# A helical minibinder against an F5/8 type C domain-containing protein

The surface covered by the binder is built mainly from beta strands, with aromatic and aliphatic side chains set among charged and polar ones. It belongs to an F5/8 type C domain-containing protein from Gammaproteobacteria, and the 67-residue minibinder meets it with its first and second helices.

Target sequence: MGLLSKTISKLAPAQYLPSSGNPGQDDFSWSVSLNLGVWLKIETKNVQSLTLYIEYFDSRGKQLLLVDTQLQDGDTEILFSNLVKVPIKGSISDVSLLISYADPSFNFQIDELFIRVIEPPSDPTRLRKIS

Starting binder: MSENKKSQLVFRIMFKKLLKKLRKEGKSEKEIRKKGIEFLEFYFSLLQAGFSPKEIFKELLEFIKKN

Backbone model:
């Protein structure tokens, strides 16, 4: 049985991932860092590995970035979460999130989708603000 | 295992504990979703501040206790 996939969200690059900083240069390399959370409510009972990917296109063609992998062992609720760095060459387009799975009966809903672009700290002290 | 993977495992365990606690307290799904998102945002703030997995465990546990 091969792996299956389902697109869970299509993202407009301008909303979440800025275009390249150098228009007209397709081999310019850059990256965007994201805090990414995907809250699944799973309608089926399954035992399988689930993997969240970011799919996008840049000057290299289609890119597939692994975000997170979790074992579903009968779970009906899973939160994917990771801080990811998305490497991009040239312009970026057709950004989407995908879930990869093995069980054809697998069925789910997206309860929450959390996406935040991280700006690098400009302050060299790196202060701990939370506590 | 990498530090990020250790932190992810800590977060997953503590997230399940939070949800179990809130459901046992009879909280609505809307309230649980709100707290779950607050918990996720808190976790990301700890990561961005450079907290170790052990420090993250302590902070997430305190979050659950205060709830």
């Amino acid at each position: 049985m091969g792996l299956l996939s389902k697109t869970i969200s299509k993202l407009a690059p301008a909303q979440y991932l800025p275009s390249s900083g150098n228009p007209g240069q397709d081999d310019f390399s850059w990256s965007v860092s994201l805090n990414l959370g995907v809250w699944l409510k799973i309608e089926t009972k399954n035992v399988q590995s689930l993997t969240l990917y970011i799919e996008y296109f840049d000057s290299r063609g289609k890119q597939l970035l692994l975000v997170d992998t979790q074992l579903q062992d009968g779970d009906t609720e899973i939160l994917f979460s990771n801080l990811v760095k998305v490497p991009i060459k040239g312009s970026i387009s057709d950004v989407s999130l995908l879930i990869s799975y093995a069980d054809p009966s697998f069925n789910f809903q997206i309860d929450e989708l959390f996406i935040r672009v991280i700006e690098p700290p400009s302050d060299p002290t790196r202060l701990r603000k939370i506590s | 295992m990498s530090e990020n993977k250790k932190s992810q495992l800590v977060f997953r365990i503590m997230f399940k504990k939070l949800l179990k606690k809130l459901r046992k307290e009879g909280k609505s799904e809307k309230e649980i979703r709100k707290k779950g998102i607050e918990f996720l945002e808190f976790y990301f703030s700890l990561l961005q501040a450079g907290f170790s997995p052990k420090e993250i465990f302590k902070e997430l546990l305190e979050f659950i206790k205060k709830n």

All structures and effects on binding come from structure prediction, so they are presumably fair estimates, but none is measured. Each trial makes one substitution in the binder and compares the result with the incumbent, the best design so far.

Trial 1. R33Q replaces an arginine in helix 2 that forms salt bridges with target D111 and E112. The predicted effect is strongly negative, and the variant has no reliable placement on the target. Glutamine is polar but shorter and uncharged, so this acidic patch probably needs a cation that can reach it.

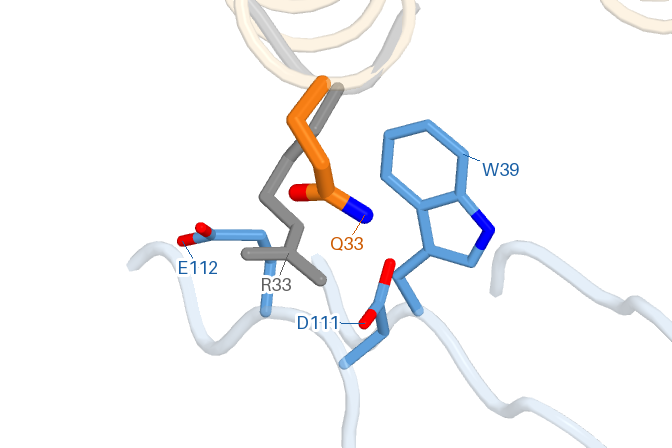
R33Q, overlaid on the incumbent's pose, near target W39, D111 and E112, with the old side chain gray, the new one orange and target residues blue. Each close-up shows one of several predicted models, with close polar atoms joined by dashes; only those that persist from model to model count as bonds in the text.

Trial 2. F44R puts arginine in place of a helix 2 ring that rests against target N35, L36, N82 and F114. The predicted effect is negative and large. No convincing complex emerges, plausibly because a charged, flexible chain is costly to bury where a flat, nonpolar ring lay.

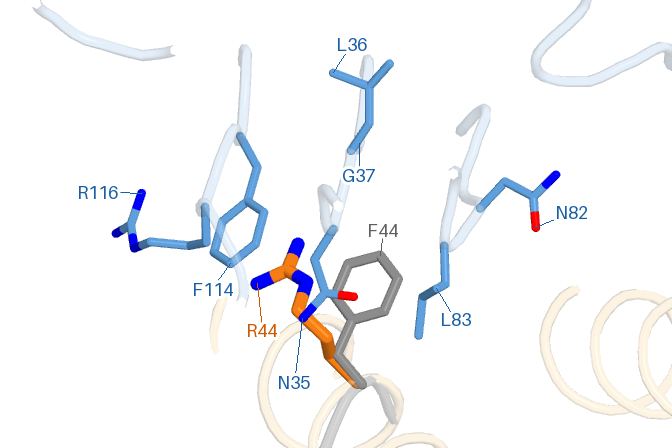
F44R, overlaid on the incumbent's pose, among target N35, L36, N82, F114 and R116.

Trial 3. F44I exchanges the same ring, with its contacts from target N35 to F114, for a branched aliphatic group. Here too the predicted effect is strongly negative, and the binding mode becomes uncertain. Hydrophobicity alone seems insufficient, since isoleucine lacks the reach and broad face of phenylalanine.

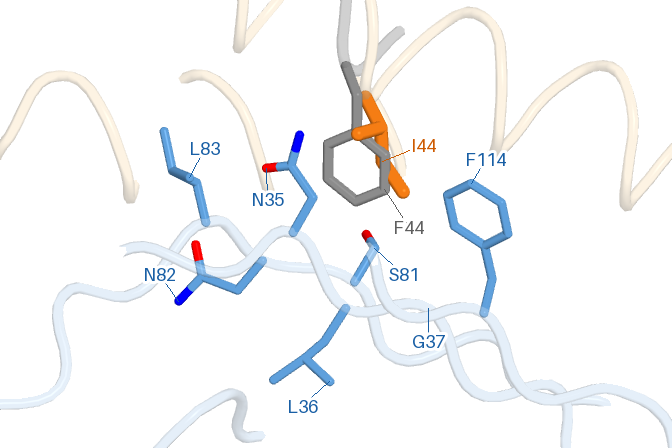
F44I beside target N35, L36, N82 and F114.

Trial 4. F11A trims a helix 1 ring that lies against target L79 and S81. The predicted effect is negative. Alanine only grazes those residues, and binder L19 loses contact with target W39. A new salt bridge from binder K5 to target D68 apparently cannot make up for the lost nonpolar packing.

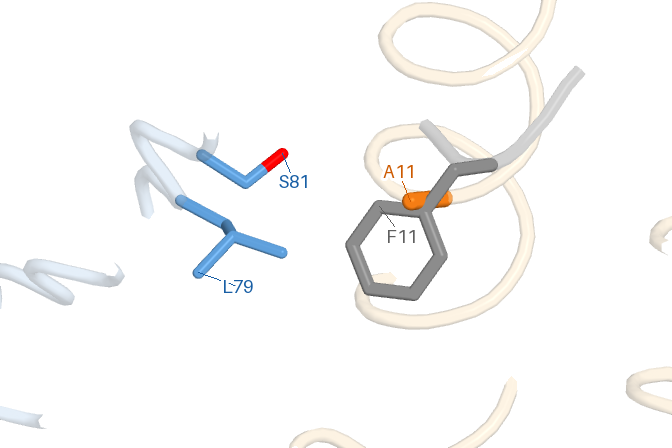
F11A opposite target L79 and S81.

Trial 5. Q8L alters a helix 1 glutamine that hydrogen-bonds to target D68 and the backbone of target S81. The predicted effect is sharply negative. Leucine settles against target S81 and N82 but cannot hydrogen-bond through its side chain. Binder N4 and F44 also lose their contacts with target N82, suggesting that the glutamine helps seat its neighbors.

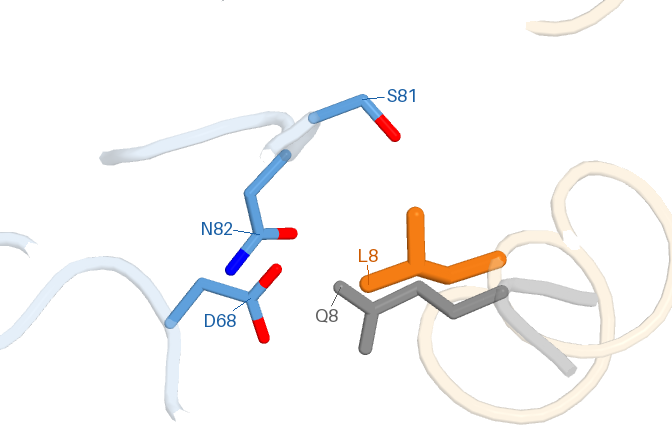
Q8L with target D68, S81 and N82.

Trial 6. R23W removes a helix 1 arginine that pairs with target E77 while lying near the like charge of target K41. A large negative effect is predicted, with no dependable pose. Any relief from repulsion is probably outweighed by losing the salt bridge or by having to accommodate a bulky indole.

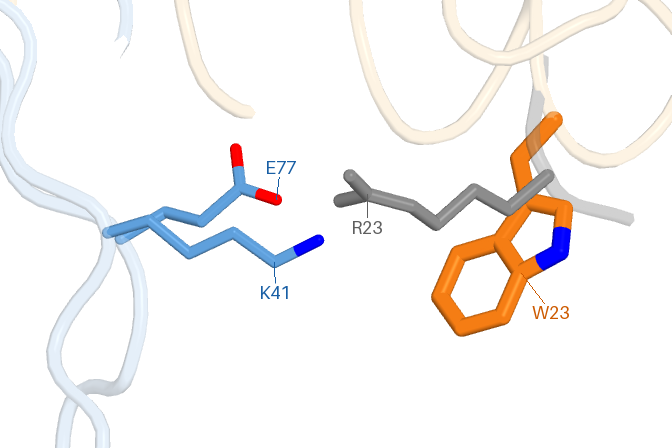
R23W near target K41 and E77.

Trial 7. I37M changes a helix 2 isoleucine that packs against target E112. The predicted effect is positive. Methionine keeps that contact and extends to target W39 and F114, while binder R33 packs more closely on target D111. The longer, unbranched chain likely fits between the aromatic rings, which are favorable partners for its polarizable sulfur. M37 is carried forward in the new incumbent.

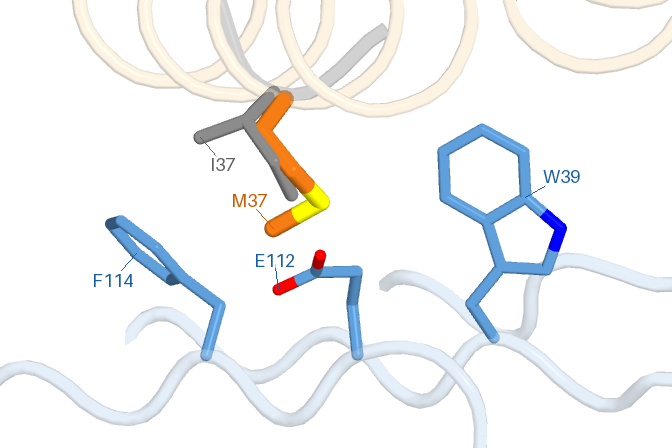
I37M among target W39, E112 and F114.

Trial 8. Q8N shortens the binder glutamine that links target D68 with the S81 backbone, while retaining an amide. The predicted effect is strongly negative. Asparagine bonds to target N82 instead, and both original links disappear. Taken with Q8L, this suggests that the site requires length as well as hydrogen-bonding ability.

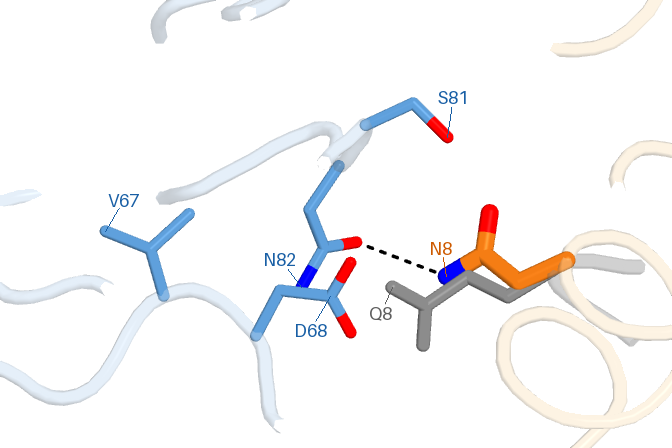
Q8N with target V67, D68, S81 and N82.

Trial 9. F44N places a small amide where the binder's ring covers target N35, L36, N82 and F114. The predicted effect is heavily negative, and the binder finds no well-defined position. Although the site includes asparagines, a polar partner for them seems unable to replace the cover over its nonpolar residues.

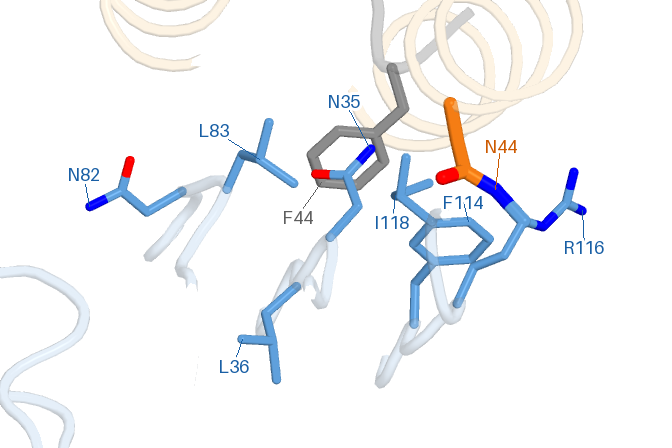
F44N near target N35, L36, N82, F114 and I118.

Trial 10. G36I adds a side chain to a helix 2 glycine that scarcely contacts target W39. The predicted effect is about neutral, and the incumbent stands. Isoleucine packs on that tryptophan, and binder Q8, L19 and Q48 gain contacts elsewhere. However, binder L19, M37 and L40 lose their packing on target W39, F114 and L79, respectively, so gains and losses may cancel.

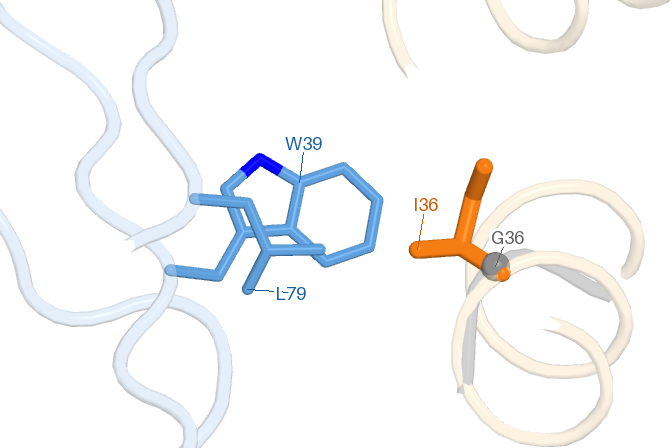
G36I beside target W39 and L79.

Trial 11. L40V shortens a helix 2 leucine that touches target L79 and F114. For this modest change, the predicted effect is strongly negative. Valine reaches only F114, and binder R33 and M37 lose contact with target W39. Leucine probably bridges the hydrophobic center in a way that valine, which also favors helices less, cannot.

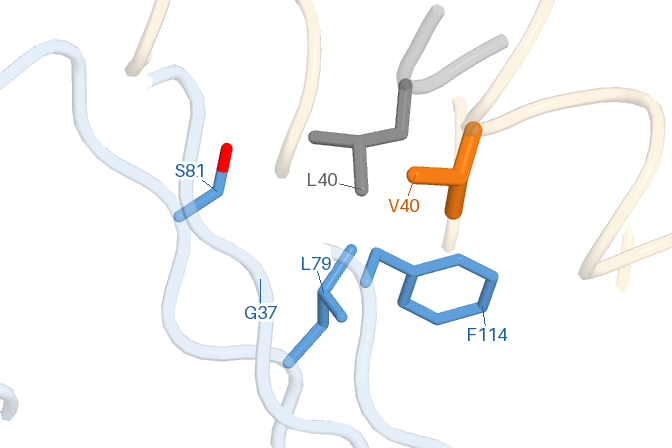
L40V with target G37, L79, S81 and F114.

Trial 12. Y43F removes the hydroxyl from a helix 2 tyrosine that only brushes target S81. The predicted effect is negative. Phenylalanine makes equally faint contact, while binder Q8 trades its hydrogen bond to target D68 for one to target N82. The cost may be indirect, as the ring's own contacts do not explain it.

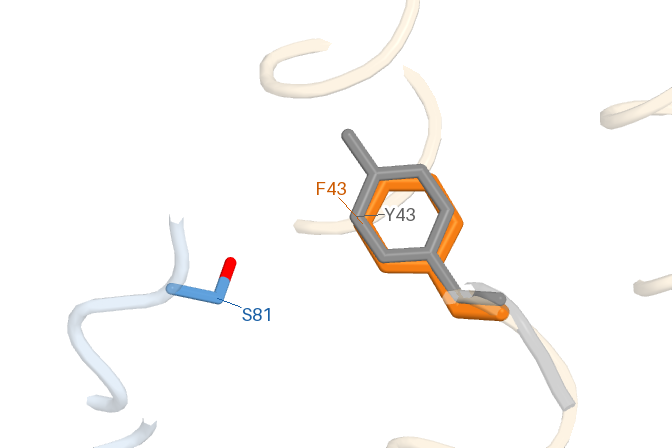
Y43F near target S81.

Trial 13. F44S leaves a small hydroxyl side chain in place of the ring that contacts target N35, L36, N82 and F114. Its predicted effect is strongly negative, with no credible docking arrangement. Charged, aliphatic and polar replacements have all fared poorly here, which points to a need for phenylalanine's size and shape.

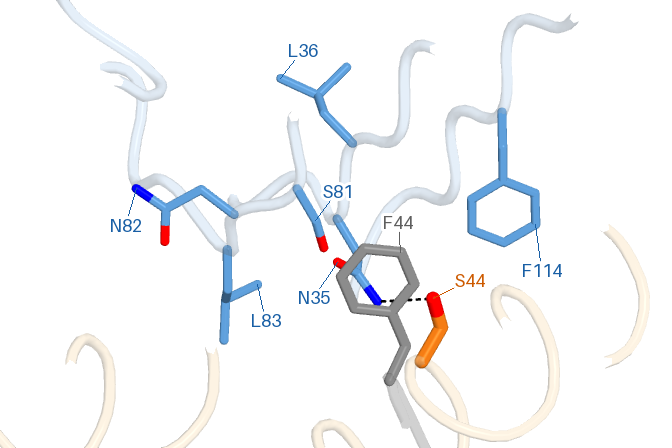
F44S among target N35, L36, N82 and F114.

Trial 14. G36K introduces lysine at the binder glycine lying just off target W39. The predicted effect is large and negative. Lysine packs on W39 and forms a salt bridge with target D111, but binder R33 loses W39, and binder R12 and K16 lose their links to target T69 and D75. Since isoleucine is tolerated, the likelier problem is a long cation crowding binder R33, which also pairs with D111.

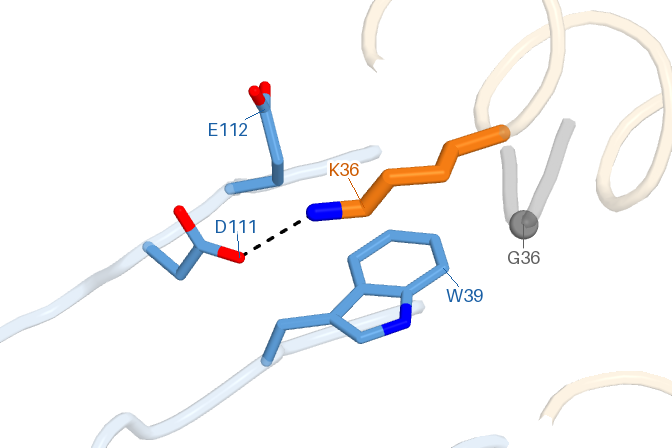
G36K with target W39, D111 and E112.

Trial 15. R12S removes a helix 1 arginine that forms a salt bridge with target D68, bonds to the T69 backbone and packs on Q70. The predicted effect is positive. Serine keeps only the Q70 contact, but binder K5 takes over the links to D68 and T69, and binder Q8 gains a hydrogen bond to the backbone of target V67. The smaller residue may let its neighbors engage this strand more comfortably. The incumbent now carries S12 and M37.

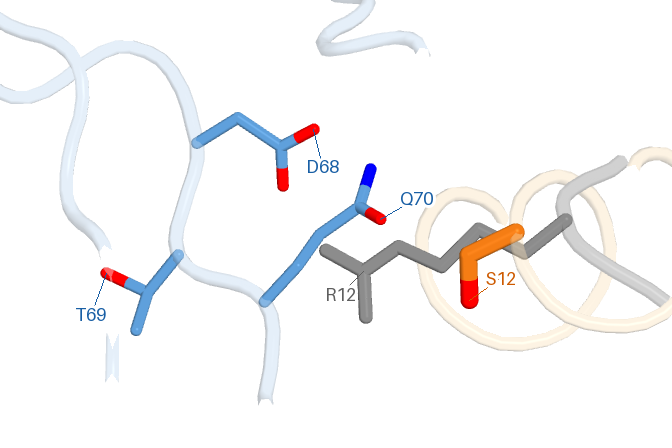
R12S alongside target D68, T69 and Q70.

Trial 16. F15M replaces a helix 1 ring packed against target W39 and L79. The predicted effect is strongly negative, and the pose is no longer trustworthy. Methionine is also nonpolar, but its flexible chain probably cannot supply the broad, rigid surface that these residues meet in phenylalanine.

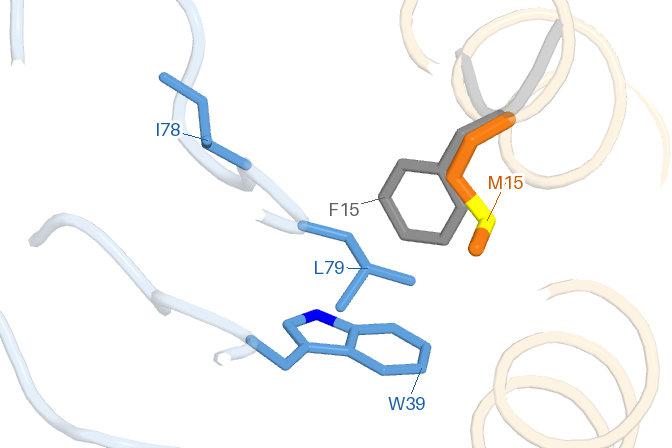
F15M, overlaid on the incumbent's pose, near target W39, I78 and L79.

Trial 17. L19E changes a helix 1 leucine that lies against target W39 and E77. The prediction is of a large negative effect, without a well-supported complex. Glutamate would strip nonpolar cover from the tryptophan and bring a negative charge close to E77, and both probably contribute.

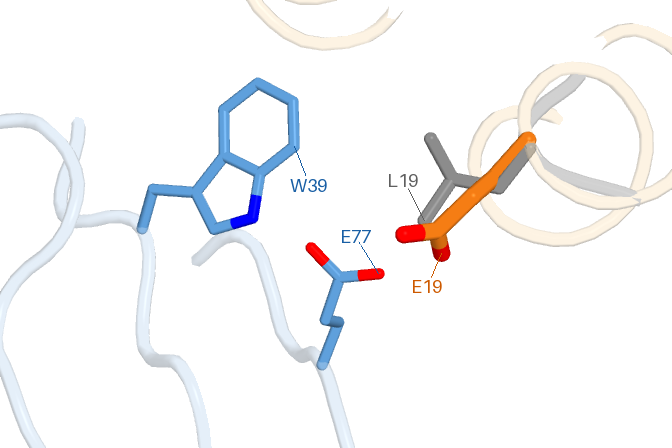
L19E, overlaid on the incumbent's pose, beside target W39 and E77.

The best design overall combines I37M and R12S. Its predicted binding is far better than that of the starting design, and its interface is modelled with confidence.

Final binder: MSENKKSQLVFSIMFKKLLKKLRKEGKSEKEIRKKGMEFLEFYFSLLQAGFSPKEIFKELLEFIKKN

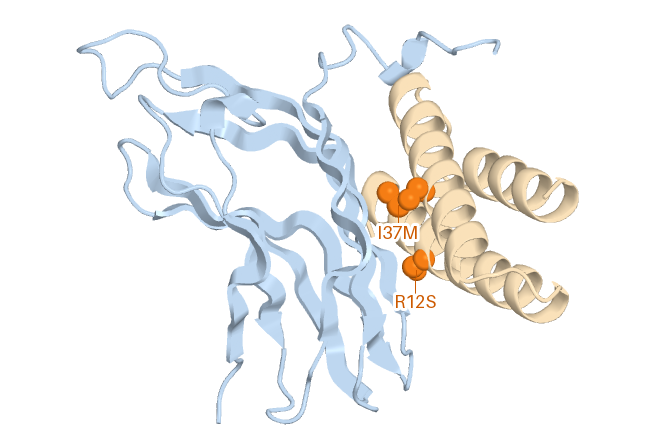
The final complex, with the target pale blue, the binder pale orange and the side chains changed by R12S and I37M as orange spheres.

The predictions favor a binder that closely covers the target's nonpolar center of L36, W39, L79 and F114. On the binder, this means phenylalanines at 11, 15 and 44, leucines at 19 and 40, and a long, flexible methionine at 37. Shortening these side chains, giving up a ring or introducing charge is disfavored wherever it was tried.

Around that center, the predictions favor polar groups with the right reach: binder R33 for the target's D111 and E112 patch, binder R23 for target E77, and binder Q8 for target D68 and the nearby backbone. A small serine at binder position 12 is preferred to arginine, with binder K5 supplying the charge for target D68, and tyrosine is preferred to phenylalanine at 43. Binder position 36 accepts glycine or isoleucine, but lysine is best avoided there, even though it makes a salt bridge of its own.